The starting design was a nanobody (VHH) directed at an ASCH domain-containing protein from Bacteroidota. All structures and effects on binding described here were computed, not measured.

Target sequence: MNILKIVIKGEYFDQIAAKTKKFEYRETSPFWQSRLYDNLGKKRSYDKIEFINGYNKNARRMEVKYEGFNKKGELYHIFLGEILSVTK

Starting design: EVQLVESGGGLVQPGRSLTLSCAASGFIFRRLDMGWYRQAPGKQRELVAAIIAGEPTYADSVKGRFTISRDNAKNSIYLQMNSLRPEDTALYYCAANNELVGNKEYWGQGTQVTVSS

Computed backbone of the complex, before any changes:
Amino acid sequence: MNILKIVIKGEYFDQIAAKTKKFEYRETSPFWQSRLYDNLGKKRSYDKIEFINGYNKNARRMEVKYEGFNKKGELYHIFLGEILSVTK
Amino acid sequence: EVQLVESGGGLVQPGRSLTLSCAASGFIFRRLDMGWYRQAPGKQRELVAAIIAGEPTYADSVKGRFTISRDNAKNSIYLQMNSLRPEDTALYYCAANNELVGNKEYWGQGTQVTVSS
């Protein structure tokens, strides 16, 4: 089970939960390149994304289906699929 | 100024173990995602293991063999590498990122791990 963990602000967490936000955007950087590609430059496989609302221990969490990504210019466009769970 | 300093690399035989350490200074340690990344000659840098919002995640190639841990009191993360293989040979980097304050990421200079007979 491969999970892509992403920490986000509450505003964007809420937009994803409400299905009004269908992509998550991250700037292209060595950090994000290393998480999205393997050492041969092939896209990594993930089963789901776990969104975490901030760094507090009791942060809200939500799992969505990982649908891959595209790189467009200076941004990775991470596709968000079905909401699989929302925790309290 | 943010500083990340790796240590613990070296030359080891296949099947042996090694522990890497990364000491962080100059920022609020507990509000960072931190992890280990590696780059072998001719390859791209890849994720090995990271702690994201307090929870570890691992590349498939190291699951079951490597363990990442964090000690907030020492401002440090560690990578316990067991059952080392020649393909684990790489320069290992410590990195830190805060997802909430823009795209600020910090990298150490790296520590070399060589697995060879």
């Amino acid at each position: 089970m491969n999970i892509l963990k992403i920490v986000i602000k509450g505003e964007y967490f809420d937009q994803i939960a409400a299905k009004t936000k269908k992509f998550e955007y991250r700037e292209t950087s060595p950090f994000w390149q290393s998480r999205l590609y393997d050492n041969l430059g092939k896209k990594r496989s993930y089963d789901k994304i776990e969104f975490i609302n901030g760094y507090n221990k009791n942060a809200r969490r939500m799992e969505v289906k990982y649908e891959g990504f595209n790189k467009k210019g200076e941004l990775y466009h991470i596709f968000l699929g079905e909401i699989l769970s929302v925790t309290k | 100024e943010v500083q990340l300093v790796e240590s613990g690399g070296g030359l080891v035989q296949p099947g042996r173990s090694l522990t890497l350490s990364c000491a962080a200074s100059g920022f609020i340690f507990r509000r960072l995602d931190m992890g280990w990344y590696r780059q072998a000659p001719g390859k791209q840098r890849e994720l090995v293991a990271a702690i994201i919002a307090g929870e570890p995640t691992y590349a498939d190639s190291v699951k079951g063999r490597f363990t990442i841990s964090r000690d907030n009191a020492k401002n440090s993360i560690y990578l316990q590498m067991n059952s080392l293989r020649p393909e684990d040979t790489a320069l290992y980097y410590c990195a830190a990122n805060n997802e909430l304050v823009g795209n600020k990421e910090y990298w150490g200079q790296g520590t070399q791990v060589t697995v060879s007979s």

Residues are numbered sequentially along each chain, not by an antibody scheme. The binder's CDR3 lay across the target's strands and an adjoining helix: L100 rested on target V7, I8, K9 and Y55, E99 formed salt bridges with target R26 and R35, and E105 hydrogen-bonded to target S29 and the F31 backbone. CDR1 met target Y55, CDR2 met target K5 and I52, and the framework reached target P30, F31, S34, N39 and R44. This design served as the first reference, the running best on which each step was built and against which it was judged.

## Step 1: L100W

L100W in CDR3 gave a worse predicted binder. Leucine had fitted against target V7, I8, K9 and Y55, whereas the tryptophan variant could not be placed reliably. The rigid double ring may have been too large for that patch.

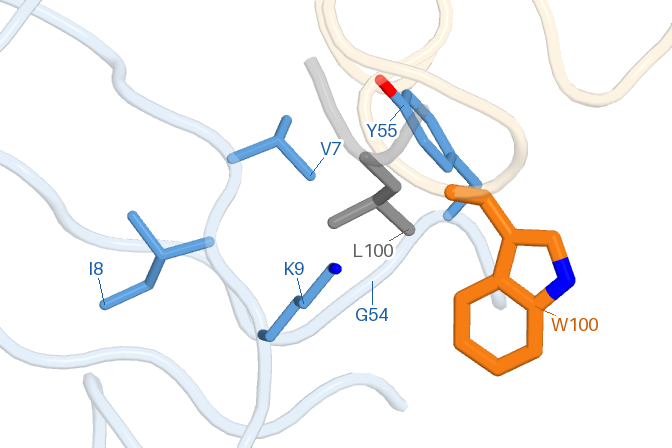
L100W beside target V7, I8, K9 and Y55, with the old side chain gray, the new one orange and target residues blue. Each close-up shows one of several predicted models, with close polar atoms joined by dashes; only those that persist from model to model count as bonds in the text.

## Step 2: N98I

For the CDR3 variant N98I, the computed verdict was impaired binding. Asparagine had lain against target Y55. Isoleucine, which is branched near the backbone and has no polar group, yielded no dependable pose, so the cause remained open.

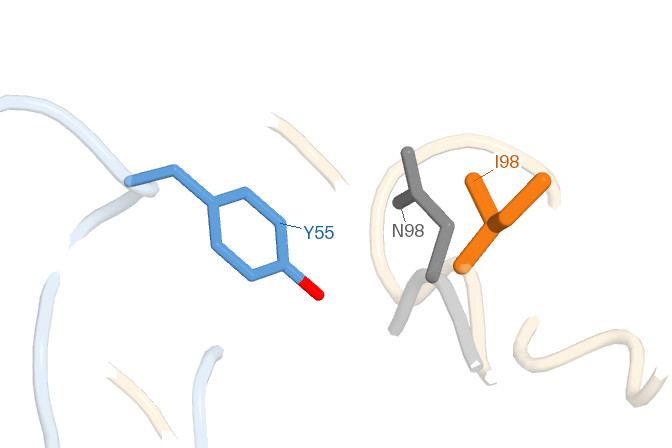
N98I next to target Y55.

## Step 3: D33S, N98D and E99M

The joint effect of D33S in CDR1 with N98D and E99M in CDR3 was predicted to be favorable, and this variant became the reference. M99 gave up glutamate's salt bridges but nestled among target I6, V7, F31 and W32, its backbone hydrogen-bonding to target R26 as well as Y55. Position 33 moved from target Y55 to F31, while D98 took over hydrogen bonding to Y55.

The pose also shifted: binder R31 reached target Y55, binder Y37 traded its contact with target F31 for a hydrogen bond to S34, and binder K43 left target N39 and L40. Methionine plausibly suited its hydrophobic surroundings, but this step alone could not divide the credit.

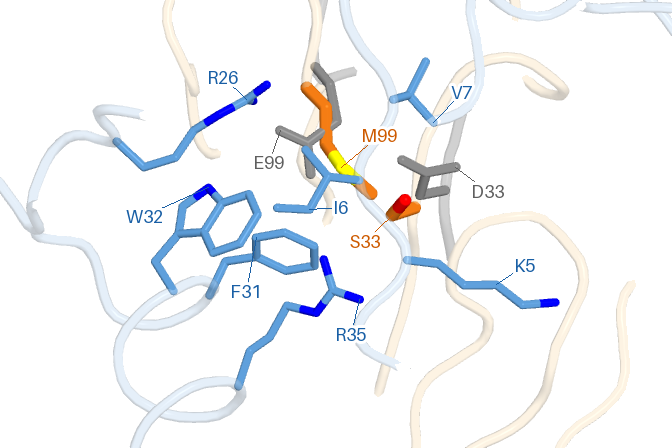
E99M and D33S among target I6, V7, R26, F31, W32 and R35.

## Step 4: R31Q

R31Q in CDR1 tended to leave modelled binding alone, and the reference kept arginine. Glutamine still leaned on target Y55, suggesting that this contact did not need a positive charge. Elsewhere, binder E105 lost its packing against target S29.

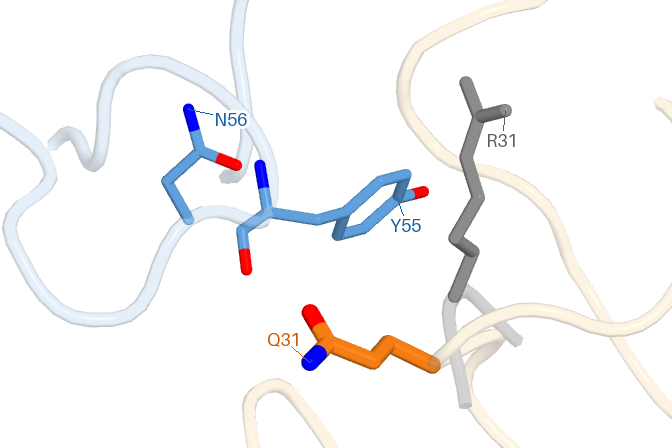
R31Q near target Y55 and N56.

## Step 5: S33V, M99V and L100V

S33V, M99V and L100V together made a far worse predicted binder, with no trustworthy pose. The original residues had covered target I6 through K9, F31, W32 and Y55. The shorter valines in CDR3 may have fallen short of that surface, or V33 may have crowded target F31; their effects could not be separated.

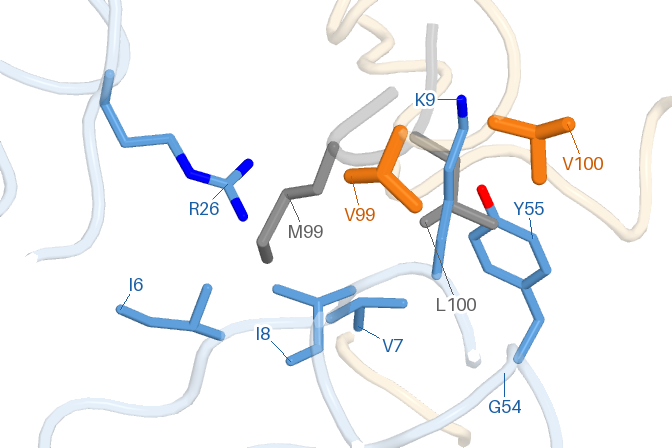
M99V and L100V with target I6, V7, I8, K9, R26 and Y55.

## Step 6: E105V

The verdict on E105V in CDR3 was severely impaired predicted binding. Glutamate had hydrogen-bonded to target S29 and the F31 backbone at the start of a helix, where exposed amide groups commonly welcome a carboxylate. Valine's side chain cannot make those bonds, which may be why no convincing complex emerged.

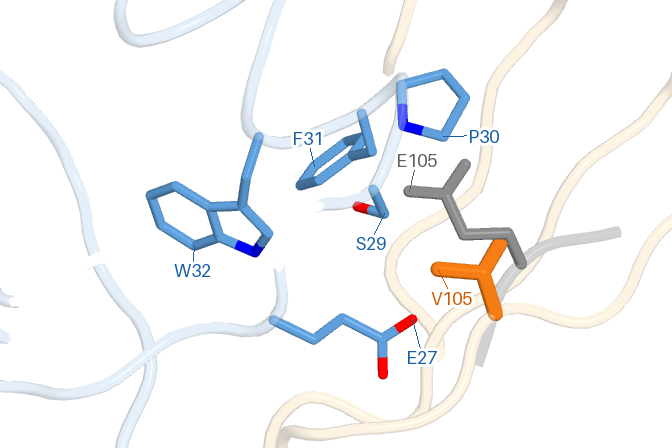
E105V facing target S29, P30, F31 and W32.

## Step 7: A53I

A53I in CDR2 had a favorable computed effect and was carried forward. In the reference, alanine had touched only target K5; isoleucine kept that contact and extended to target V7 and I52. The gain probably came from covering nonpolar strand surface beyond a methyl group's reach.

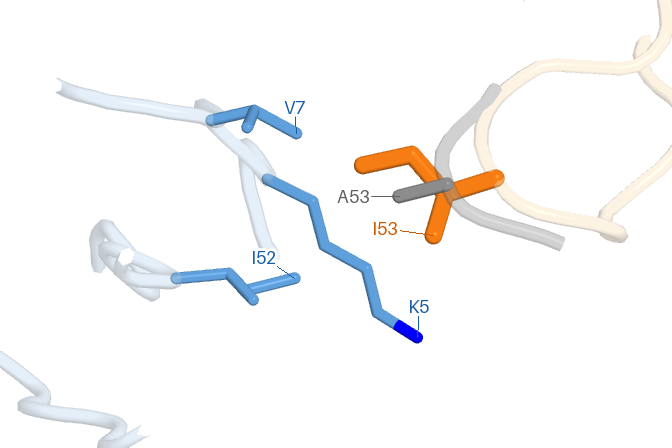
A53I against target K5, V7 and I52.

## Step 8: N103D

With N103D in CDR3, predicted binding stayed about the same, and asparagine was retained. Aspartate kept the hydrogen bond to target W32 and exchanged one to the target E27 backbone for a salt bridge with R26. Binder L100 gained a backbone hydrogen bond to target Y55, while binder E105 lost packing against target F31. These changes appeared to cancel.

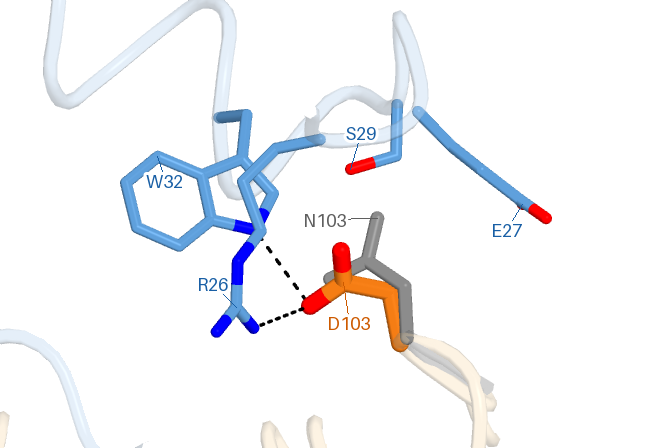
N103D with target R26, E27, S29 and W32.

## Step 9: M99E

M99E produced a far worse binder in the prediction. Restoring the starting glutamate removed methionine from target I6, V7, F31 and W32 and left the pose uncertain. This isolated the value of M99 in the current reference, probably reflecting the cost of putting a charge among nonpolar groups.

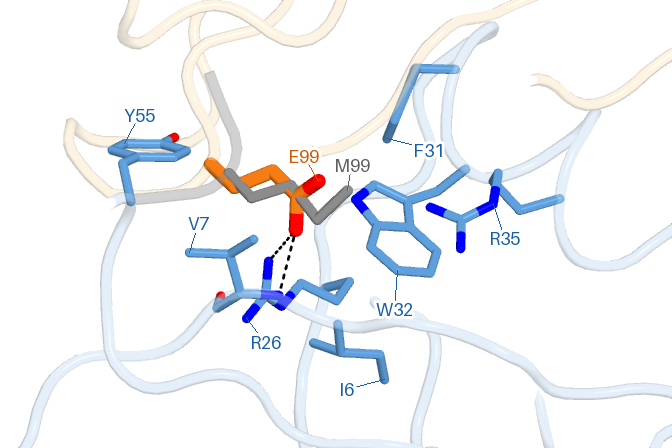
M99E among target I6, V7, R26, F31, W32 and R35.

## Step 10: M99D

The M99D variant was judged a greatly impaired binder by computation. Aspartate preserved the backbone bonds to target R26 and Y55, and added a salt bridge to R26 and a hydrogen bond to the target V7 backbone. However, it lost target I6, F31 and W32. The new polar contacts apparently could not repay the lost hydrophobic packing.

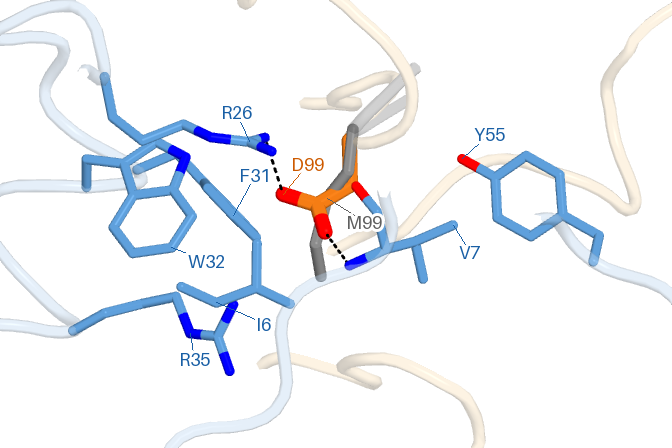
M99D with target I6, V7, R26, F31, W32 and Y55.

## Step 11: S33M, E55V and D98T

The predicted effect of S33M, E55V and D98T, one in each CDR, was strongly unfavorable. They replaced a small residue against target F31, a salt bridge to target K5 and a hydrogen-bond partner of target Y55, respectively. Without a reliable pose, no single substitution could be blamed.

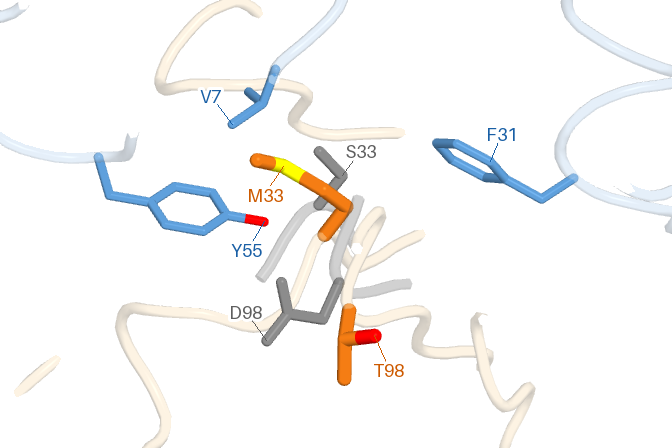
S33M and D98T near target V7, F31 and Y55.

## Step 12: I53W

I53W worsened modelled binding sharply. Tryptophan kept the contacts with target K5, V7 and I52 and even added Y55, so the contacts alone did not explain the loss. The bulky ring may have fitted only with strain.

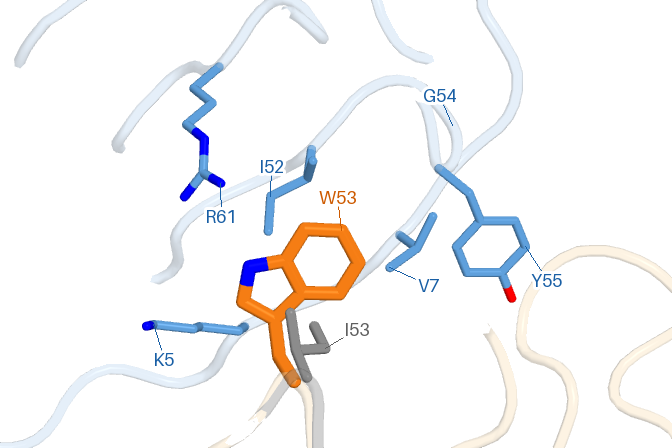
I53W beside target K5, V7, I52 and Y55.

## Step 13: E105R

E105R gave a far worse predicted binder that could not be positioned with confidence. Arginine replaced the acceptor for target S29 and the F31 backbone with a longer, positively charged donor. Together with E105V, this suggested that the start of the helix called for a hydrogen-bond acceptor.

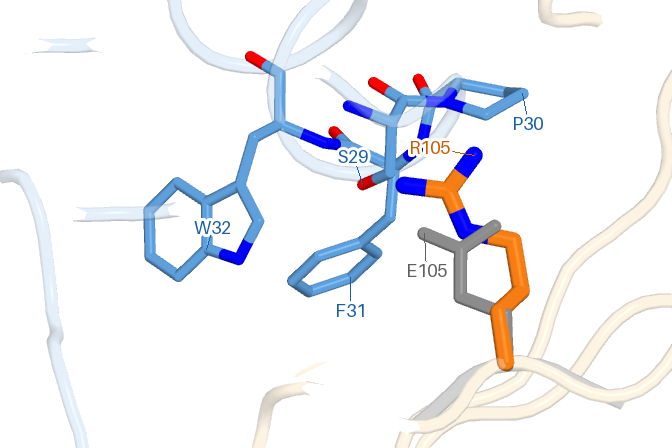
E105R laid onto the reference pose, with target S29, P30, F31 and W32.

## Step 14: D98L

For D98L, the computed verdict was heavily impaired binding. Aspartate had both packed against and hydrogen-bonded to target Y55, whereas leucine held it only through the backbone. Binder E55 gained packing against target K5, which did not compensate. As with N98I, a hydrophobic side chain seemed a poor replacement for a small polar one.

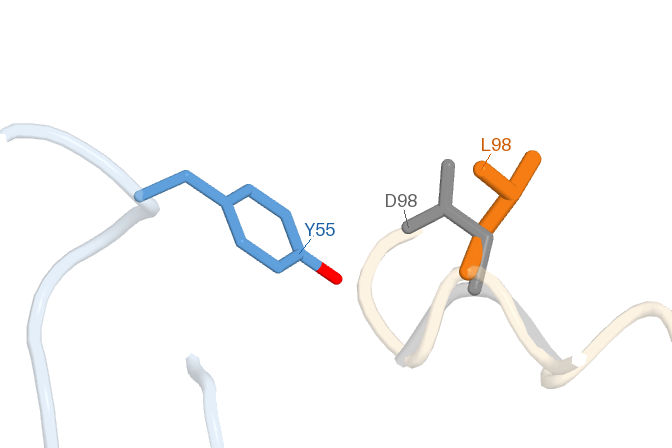
D98L next to target Y55.

## Step 15: R31L

R31L was unfavorable for predicted binding. Leucine still touched target Y55, although binder E105 lost packing against target F31. The contacts offered little explanation, but since glutamine had been tolerated, the position may prefer a flexible side chain with a polar tip.

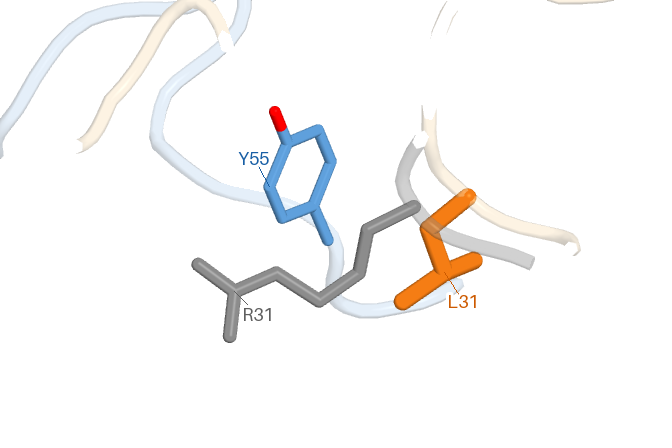
R31L alongside target Y55.

## Step 16: S33D, N97L and N103D

Combining S33D, N97L and N103D greatly weakened expected binding and left no credible pose. Binder S33 and N97 had both rested on target F31. Because N103D alone had been neutral, suspicion fell on the charge or altered shape beside that ring, though neither was tested separately.

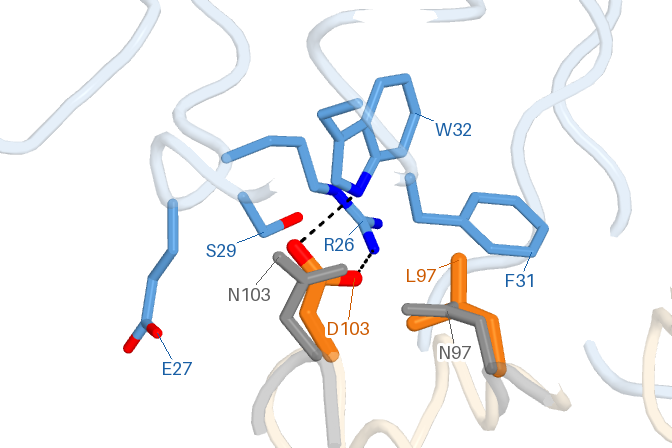
N103D and N97L with target R26, E27, F31 and W32.

## Step 17: G102P

G102P in CDR3 made a better predicted binder and entered the reference. Like glycine, proline only grazed target E27. Neighboring binder N103 gained a hydrogen bond from its backbone to target E27 and lost the one to target W32. Proline restricts backbone motion, so it may have steadied the loop in a suitable shape.

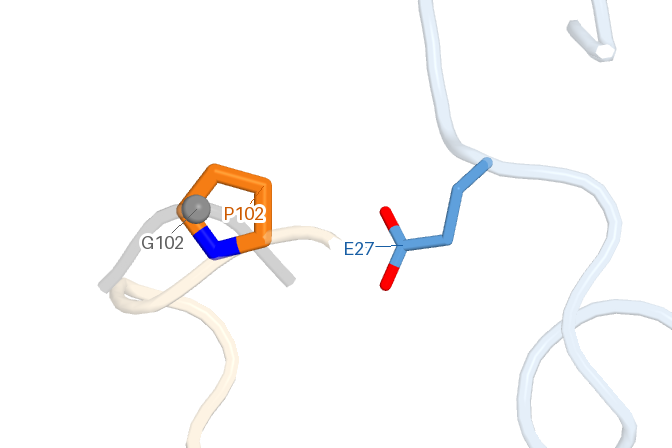
G102P near target E27.

## Step 18: M99Y

The verdict on M99Y was a large loss of predicted binding, with no secure placement on the target. Tyrosine's rigid ring and hydroxyl probably could not follow flexible methionine between target I6, V7, F31 and W32.

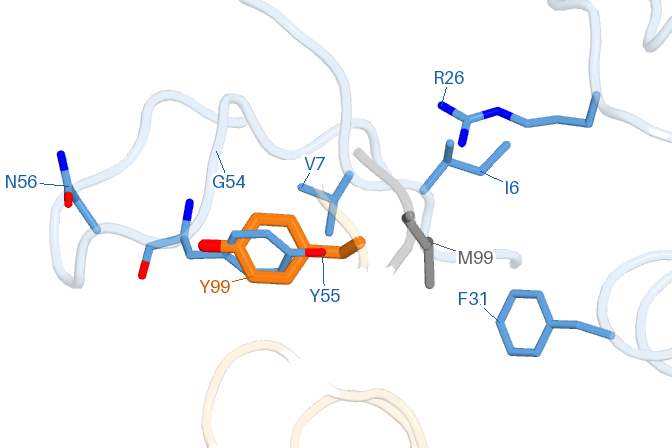
M99Y laid onto the reference pose, with target I6, V7, R26, F31 and Y55.

## Step 19: I53L

I53L had a favorable effect on computed binding and was kept. Leucine retained target K5 and V7 but no longer reached target I52, so added contact did not account for the gain. With the same volume branched farther from the backbone, it may have sat more comfortably.

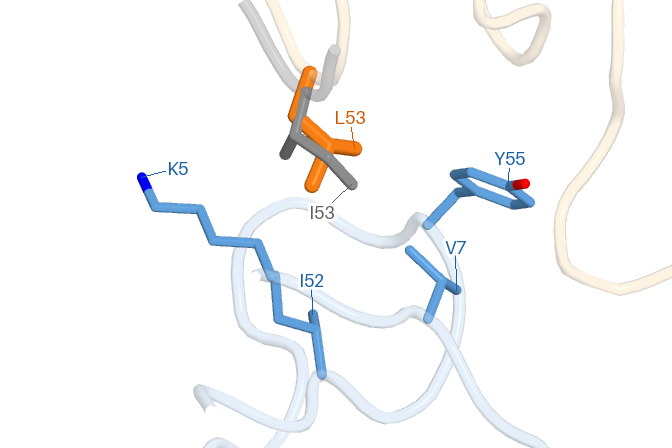
I53L with target K5, V7, I52 and Y55.

## The final design and what the target favored

The best design carried D33S, A53L, N98D, E99M and G102P. It ranked far above the start in predicted binding, and its interface was modelled with confidence.

Final design: EVQLVESGGGLVQPGRSLTLSCAASGFIFRRLSMGWYRQAPGKQRELVAAIILGEPTYADSVKGRFTISRDNAKNSIYLQMNSLRPEDTALYYCAANDMLVPNKEYWGQGTQVTVSS

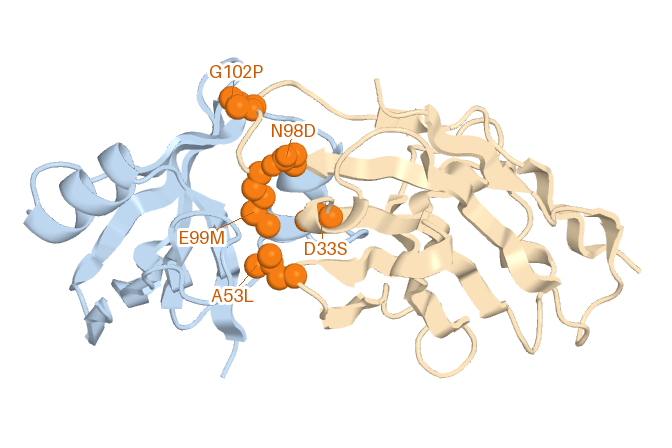
The whole final complex, with the target pale blue, the binder pale orange and side chains that differ from the start as orange spheres.

The predictions favored a hydrophobic center built from nonaromatic side chains. Binder M99 lay among target I6, V7, F31 and W32, and binder L100 covered target V7, I8, K9 and Y55. At binder position 53, over target K5 and V7, leucine ranked above isoleucine, and isoleucine above alanine.

Around that center, they favored specific polar partners: binder D98 for target Y55, and binder E105 for target S29 and the F31 backbone. Proline was preferred to glycine at binder position 102, while position 31 accepted arginine or glutamine and position 103 asparagine or aspartate. Binder S33 and N97 against target F31, and binder E55 paired with target K5, were only changed in groups, so their individual needs remained unsettled.

The predictions argued against aromatic rings at binder positions 53, 99 and 100, acids at 99, branched hydrophobic residues at 31 and 98, and valine or arginine at 105. Although target R26 offered a salt bridge, engaging it brought no predicted gain from position 103 and a large loss from position 99.